Student: The target is a gene transfer agent family protein from Alphaproteobacteria.

Target sequence: MSTTHREFFGDAERDFRLTPKLIGELERLTDAGIGALCKRLFAGDFSHKDICETVRLGLIGGGEDPQSAANLVAVYASDAPLARVYPTAVSILEAAWFGVDEETEEAAE

Starting nanobody, numbered sequentially along its chain: QVQLVESGGALVQPGGSLRLSCAASGFKRRIIIARWYRQAPGKEREWVAGMLYSNDYKSYEDSVKGRFTISRDDARNTVYLQMNSLKPEDTAVYYCNVLSDEAYWGQGTQVTVSS

Computed backbone of the complex, before any changes:
Amino acid sequence: MSTTHREFFGDAERDFRLTPKLIGELERLTDAGIGALCKRLFAGDFSHKDICETVRLGLIGGGEDPQSAANLVAVYASDAPLARVYPTAVSILEAAWFGVDEETEEAAE
Amino acid sequence: QVQLVESGGALVQPGGSLRLSCAASGFKRRIIIARWYRQAPGKEREWVAGMLYSNDYKSYEDSVKGRFTISRDDARNTVYLQMNSLKPEDTAVYYCNVLSDEAYWGQGTQVTVSS
Repeated sequence: MSTTHREFFGDAERDFRLTPKLIGELERLTDAGIGALCKRLFAGDFSHKDICETVRLGLIGGGEDPQSAANLVAVYASDAPLARVYPTAVSILEAAWFGVDEETEEAAE
Repeated sequence: QVQLVESGGALVQPGGSLRLSCAASGFKRRIIIARWYRQAPGKEREWVAGMLYSNDYKSYEDSVKGRFTISRDDARNTVYLQMNSLKPEDTAVYYCNVLSDEAYWGQGTQVTVSS
């Protein structure tokens, strides 16, 4: 069981993880408790900021320095339809909330 | 080619029940969430129910909790919405939605609840 989501993002395989500190930051940035944020992203009722901040903070928790995470989001979110980044954001929240079972397929496939 | 085909919409009396089906095919990536939305005439499309595929975590819009149940049959690649105790305000076109590598939509099926 892991709270890290791993997938190909931009130009490389990337780890995404929301630590407790990063969850607090995400709640502040989106003005929503983590449960409410998860529910609205799962329901597809989200803002651009919800998606981008989830991905950015996930990258930081996965090991990217803050500037690198911001640059990755700016480059690869800007170059792709928001709909392609949204599944990544949902997967990050899924991993944080329920974990990733070792017997489930890796998201990197 | 990803395809979602809804069926089961009908005219039903208040208090009645319907089961909607959404046959899914052509997915090459894992399915993350199956969802149902509805849109009444002159209104915005609204989320009704969702289910995570990894663990069957289910969530519902408040007005349908206890009356509607989302489920699936993996052998048939079909998502269901069981709707009980139907009310006139449930009248809408119901859409299946599946999130995988992106969000995919069905064409919708009409549910009409009228006495």

Tutor: All structures and binding effects here are computed, and none has been tested experimentally.

Student: Do R29K, L52V and L99I together improve the fit to the target?

Tutor: No, predicted binding worsens greatly, with no reliable placement of the binder. Its Leu52 originally lies against target Phe42 and Phe98, and its Leu99 against target Tyr86, Pro87 and Val90; its Arg29 has no stable contact. Branching closer to the backbone may spoil the leucines' fit.

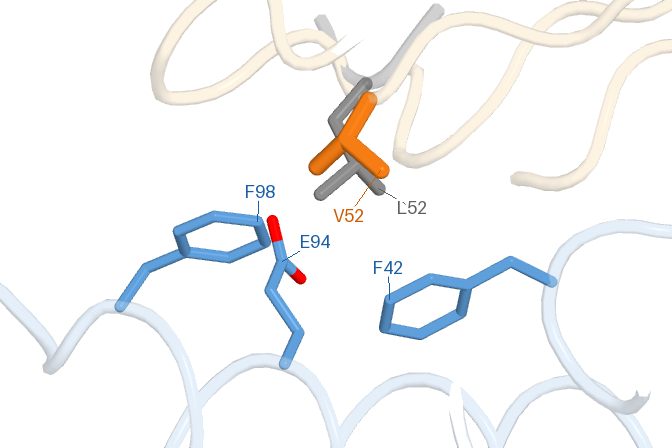
L52V near target Phe42, Glu94 and Phe98, with the old side chain gray, the new one orange and target residues blue. These views use one predicted model apiece and draw its polar contacts as dashes; the text counts only contacts that most of the models share.

Student: Judge the S54R and N55H variant: does binding drop?

Tutor: No, it is predicted to climb, and this becomes the parent sequence. In CDR2, His55 keeps asparagine's contact with target Phe98 and also rests against target Glu94, hydrogen-bonding to it. Arg54 only grazes that glutamate, losing serine's hydrogen bond. The histidine may more than compensate, though neither mutation is isolated.

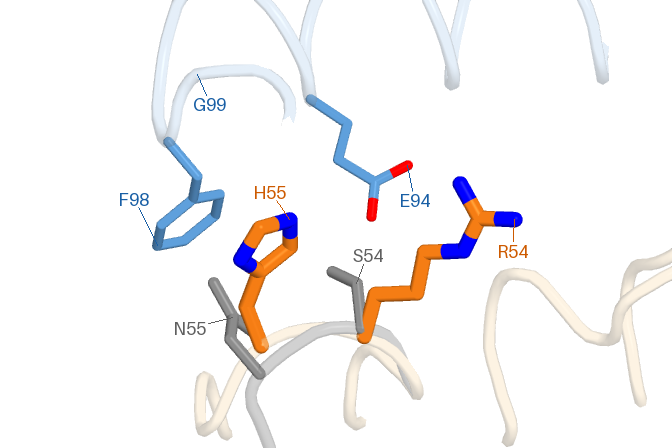
N55H and S54R near target Glu94, Phe98 and Gly99.

Student: What happens if we go with R30E, I33D and Y57S?

Tutor: Predicted binding gets far weaker, and no convincing complex emerges. The parent's Arg30 pairs with target Glu94, while its Ile33 and Tyr57 between them cover target Phe42, Val90 and Phe98. Charge repulsion, an acid in a greasy patch and a lost ring could all contribute.

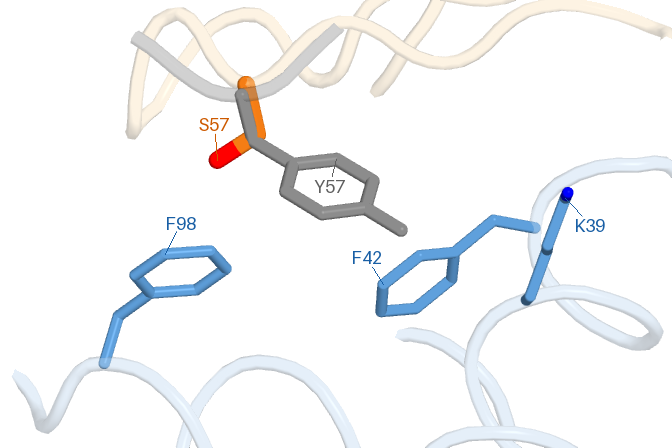
Y57S laid onto the parent's pose, near target Lys39, Phe42 and Phe98.

Student: Is the effect of R30Q on affinity positive, negative or null?

Tutor: About null in the prediction, so the parent sequence stays. This CDR1 position loses its salt bridge to target Glu94, but binder Arg54 forms one instead and hydrogen-bonds to target Ser91. One arginine seems to cover for the other.

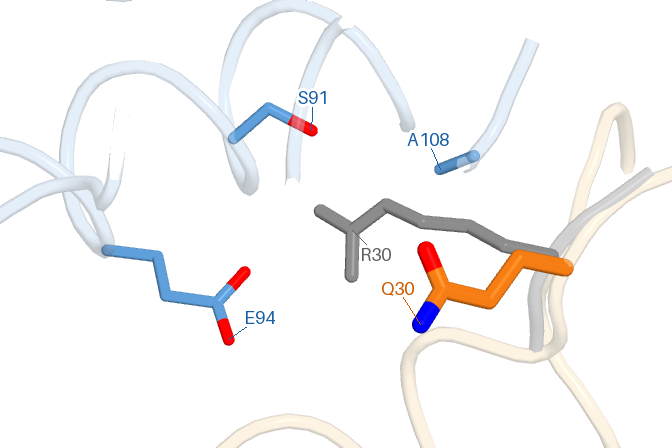
R30Q near target Ser91, Glu94 and Ala108.

Student: If Y57H and S59A were the only differences from the parent sequence, would binding remain the same?

Tutor: No, it is expected to decrease. In CDR2, Tyr57 spans target Phe42 and Phe98, whereas histidine reaches only Phe98. Binder Ala59 also loses serine's faint contact with target Lys39. The smaller, more polar ring probably covers the phenylalanines less well.

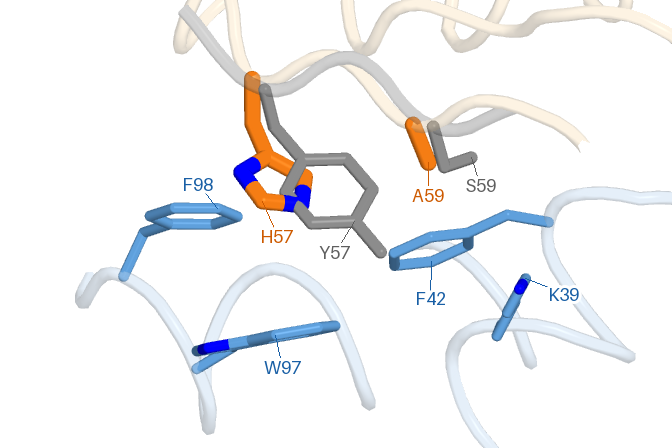
Y57H and S59A near target Lys39, Phe42, Trp97 and Phe98.

Student: Do R30V, R54K and S59A improve complementarity?

Tutor: No, modelled binding worsens sharply. Binder Val30 gives up the salt bridge to target Glu94 and merely brushes target Glu109. Binder Lys54 leans on Glu94 without bridging, and Ala59 loses touch with target Lys39. Removing both arginines may prevent the compensation seen with R30Q.

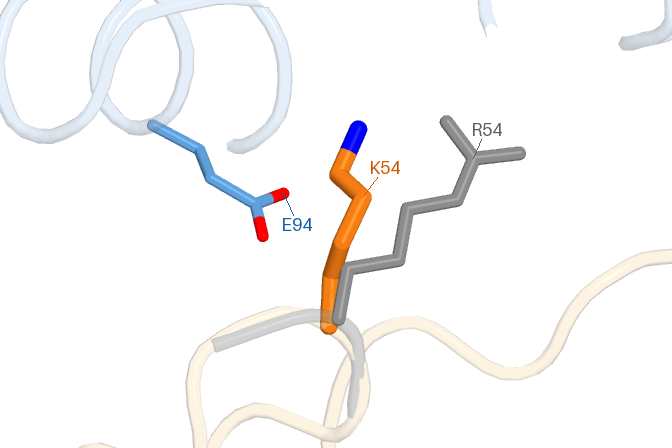
R54K near target Glu94.

Student: Judge L52I, R54L and H55N together: does binding drop?

Tutor: Yes, predicted binding drops steeply, leaving the binder's position uncertain. In the parent, Leu52 meets target Phe42 and Phe98, Arg54 skims target Glu94, and His55 hydrogen-bonds to that glutamate. Asparagine returns without the original Ser54, so CDR2 may lack a good partner for the acid.

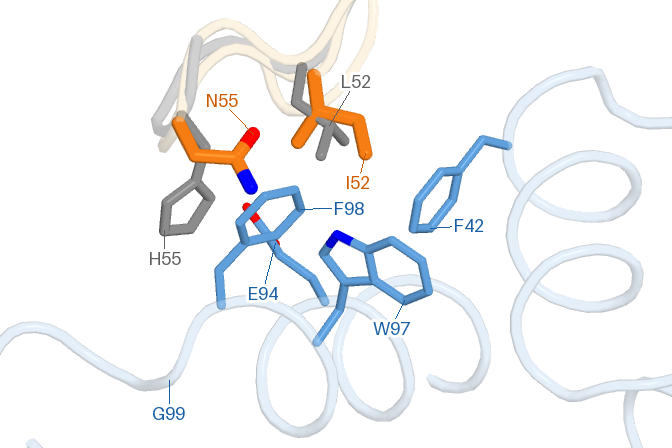
H55N and L52I laid onto the parent's pose, near target Phe42, Glu94 and Phe98.

Student: What happens with R30K, R35N and E102Y?

Tutor: Computed binding gets much weaker, with no dependable pose. Binder Arg35 normally hydrogen-bonds to target Tyr86 and the backbone of target Phe42, and asparagine may be too short for that. The round also replaces Arg30, partner to target Glu94, and CDR3's Glu102, which skirts target Ala83 and Pro87, so the cause is unresolved.

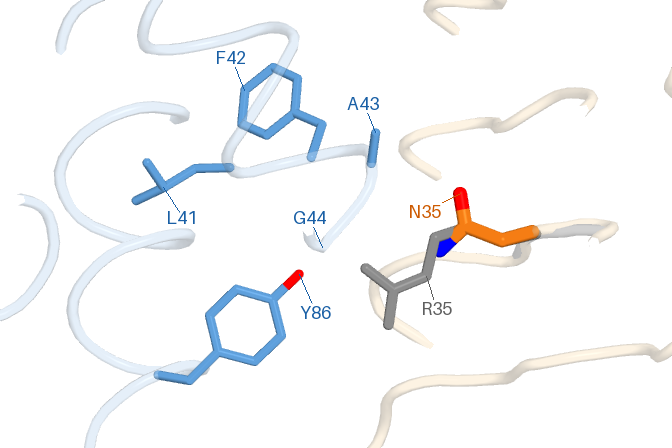
R35N laid onto the parent's pose, near target Phe42, Ala43 and Tyr86.

Student: Is the effect of I33L, Y57W and D101G positive, negative or null?

Tutor: Negative, by prediction. Binder Leu33 keeps target Phe42 but loses Val90. Binder Trp57 keeps both phenylalanines and adds target Trp97, while position 101 remains marginal beside target Ala83 and Pro87. Extra aromatic contact does not guarantee a better design.

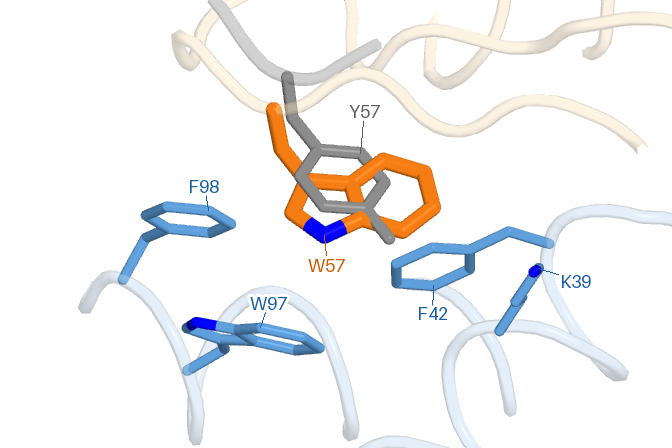
Y57W near target Phe42, Trp97 and Phe98.

Student: With only L52P and L99A changed, would binding remain the same?

Tutor: No, it is predicted to fall greatly, and the binder finds no clear position. Both parent leucines cover hydrophobic target surface, Leu52 at Phe42 and Phe98, and CDR3's Leu99 at Tyr86, Pro87 and Val90. Smaller side chains probably leave both patches underfilled.

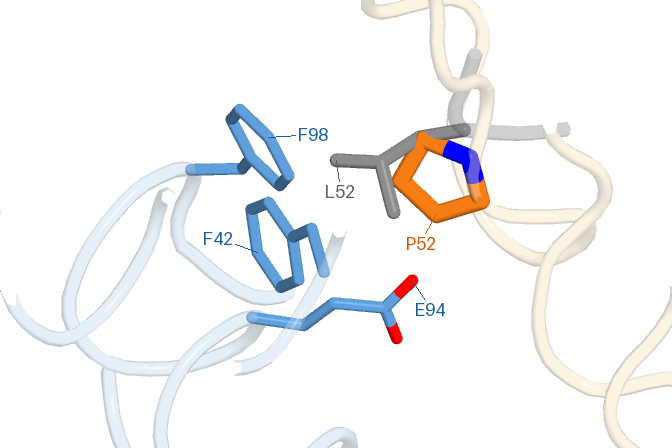
L52P near target Phe42, Glu94 and Phe98.

Student: Do R35K, S59Y and L99F improve the interface?

Tutor: No, expected binding is far worse, with no trustworthy complex. Lysine keeps binder Arg35's charge but lacks the forked group suited to bonding both target Phe42 and Tyr86. Bulky rings may also crowd binder position 59, beside target Lys39, or 99, against target Pro87.

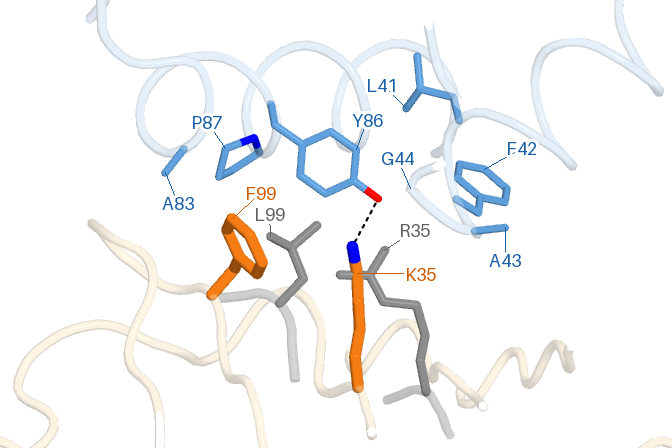
R35K and L99F near target Phe42, Ala43, Tyr86 and Pro87.

Student: Judge the Y53V and Y57F variant: does binding drop?

Tutor: Yes, it drops in the model. Binder position 53 has no stable target contact either way, and Phe57 retains target Phe42 and Phe98 while adding Trp97. The contacts do not explain this loss.

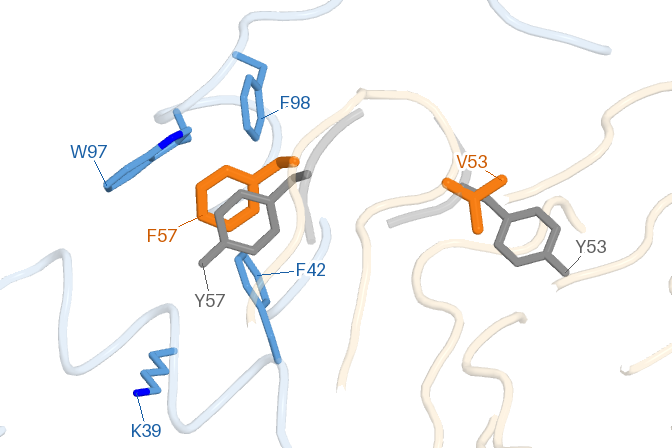
Y57F and Y53V near target Phe42, Trp97 and Phe98.

Student: What happens if we pair L52P with S59V?

Tutor: Predicted binding gets weaker. Binder Pro52 only grazes the target phenylalanines that leucine covers, Val59 loses a light touch on target Lys39, and Arg35 leaves target Ala43. Gains elsewhere, including a salt bridge from binder Asp62 to Lys39, apparently fall short. A pose survives here, hinting that L99A contributes to the earlier collapse.

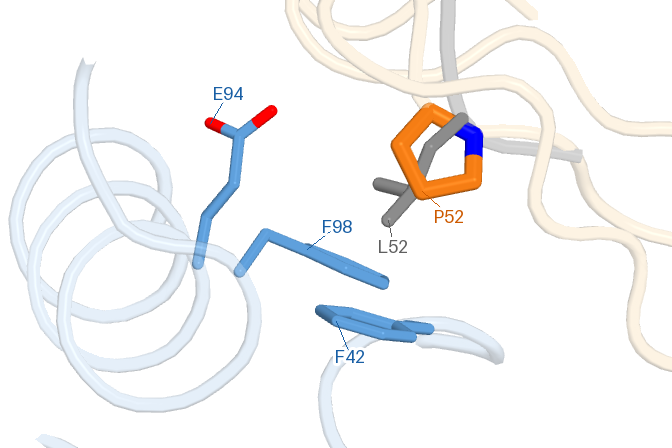
L52P near target Phe42, Glu94 and Phe98.

Student: Is the effect of I33V with R35S positive, negative or null?

Tutor: Strongly negative in the prediction, with no settled binding mode. Both CDR1 side chains shrink: Ile33, which meets target Phe42 and Val90, and Arg35, whose hydrogen bonds to target Phe42 and Tyr86 are probably beyond serine's reach.

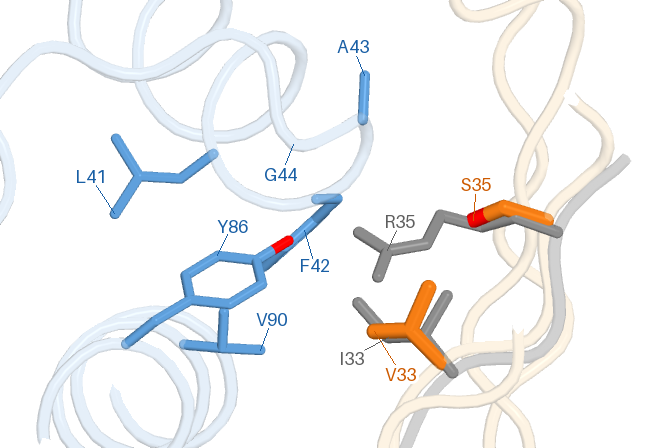
R35S and I33V near target Phe42, Tyr86 and Val90.

Student: If L52Y were the only difference, would binding remain the same?

Tutor: No, it is predicted to increase, and L52Y joins the parent sequence. Tyrosine keeps target Phe42 and Phe98 and also reaches Glu94. A ring with a polar tip plausibly suits this aromatic patch with an acidic edge. Binder Trp47 and Ser59 now meet target Phe42, and binder Glu102 meets target Arg84, although Arg35 loses target Ala43.

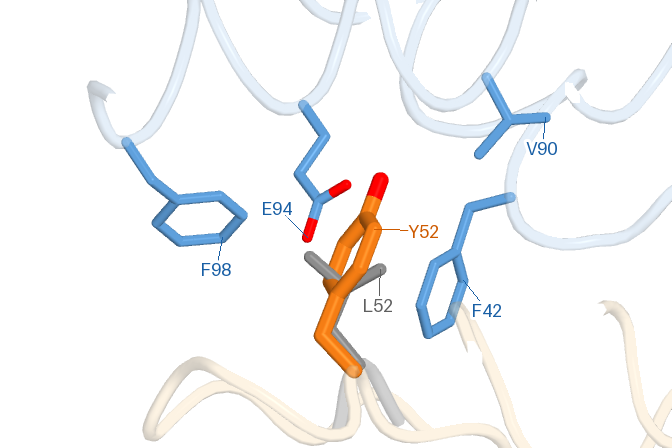
L52Y near target Phe42, Val90, Glu94 and Phe98.

Student: Does I33V alone improve complementarity?

Tutor: No, modelled binding worsens. Valine contacts target Phe42 as isoleucine does, but binder Glu102 no longer rests against target Arg84. Being one carbon smaller, valine may fill the space less snugly, though its own contacts do not show that.

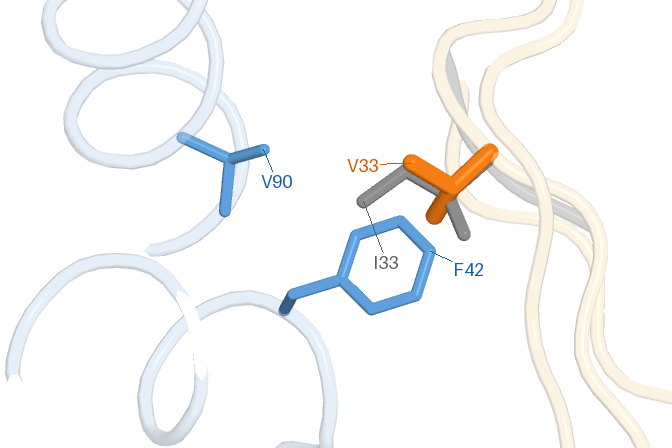
I33V near target Phe42 and Val90.

Student: Judge the H55Y variant: does binding drop?

Tutor: Yes, it is expected to drop. Tyrosine still lies against target Glu94 and Phe98, but trades histidine's hydrogen bond to Glu94 for one to the backbone of target Gly99. This suggests that the bond to the glutamate, or the compact ring, is worth more.

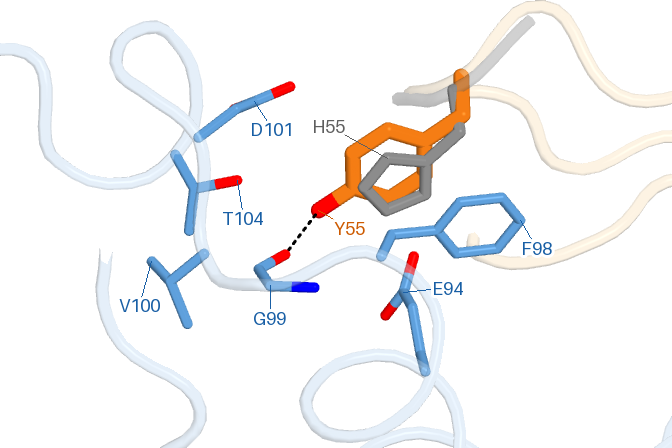
H55Y near target Glu94, Phe98 and Gly99.

Student: What happens with K28T, E102N and A103D?

Tutor: Predicted binding improves, and all three enter the parent sequence. In CDR3, Asn102 gives up a salt bridge to target Arg84 and settles against target Ala83, while Asp103 gains faint contact with target Ala83 and Tyr86. Binder Arg35 now also leans on Tyr86, and position 28 still has no stable contact. The loop may sit better, but no single mutation can take the credit.

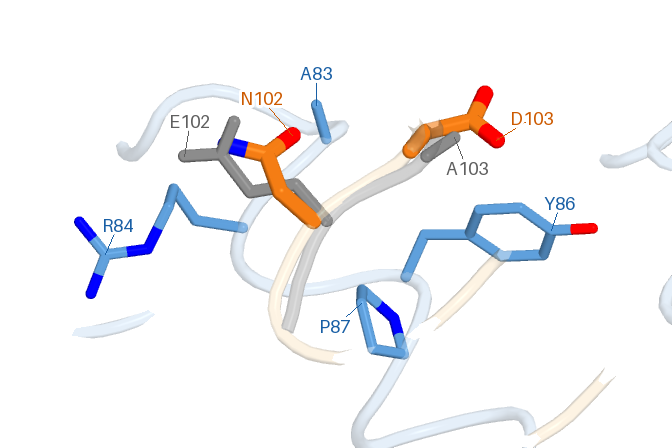
E102N and A103D near target Ala83, Arg84, Tyr86 and Pro87.

Student: Is the effect of Y52L, H55R and N102G positive, negative or null?

Tutor: Strongly negative, as computed. Binder Leu52 loses target Glu94, Trp47 and Ser59 lose target Phe42, and Gly102 only skims target Ala83 and Pro87. Binder Arg55 forms a salt bridge to Glu94 and bonds to target Gly99's backbone, apparently without offsetting those losses. Undoing L52Y probably explains part of the fall.

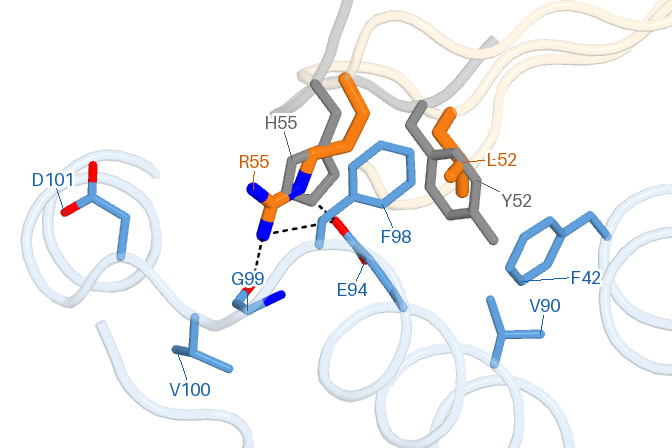
H55R and Y52L near target Phe42, Glu94, Phe98 and Gly99.

Student: Which design comes out best overall?

Tutor: The one carrying K28T, L52Y, S54R, N55H, E102N and A103D. It is predicted to bind far better than the starting nanobody, with a confidently modelled interface.

Its sequence: QVQLVESGGALVQPGGSLRLSCAASGFTRRIIIARWYRQAPGKEREWVAGMYYRHDYKSYEDSVKGRFTISRDDARNTVYLQMNSLKPEDTAVYYCNVLSDNDYWGQGTQVTVSS

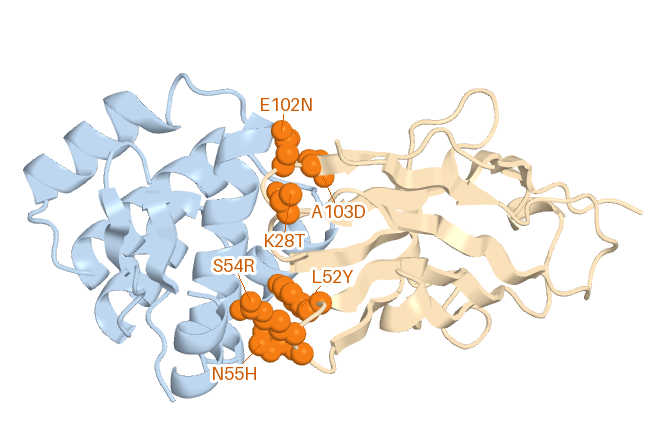
The final complex, with the target pale blue, the binder pale orange and side chains that differ from the start as orange spheres.

Student: What does this target want from a binder?

Tutor: The predictions favor covering target Phe42 and Phe98 with binder Tyr52 and Tyr57, supported at Phe42 by Ile33 and framework Trp47. They favor aliphatic side chains over target Pro87 and Val90, supplied by binder Ile32, Ile33 and Leu99.

Polar contacts frame this core. Target Glu94 takes a hydrogen bond from binder His55 and a salt bridge from Arg30, for which Arg54 seems able to substitute. Binder Arg35 bonds to target Tyr86 and the Phe42 backbone, and binder Tyr37 to the backbone of target Ala43.

Single mutations argue against valine at binder position 33 and tyrosine at 55, and for tyrosine over leucine at 52. The predictions also discourage replacing Arg35, Tyr57 or Leu99, or removing both arginines near target Glu94, though that evidence comes only from combined mutations.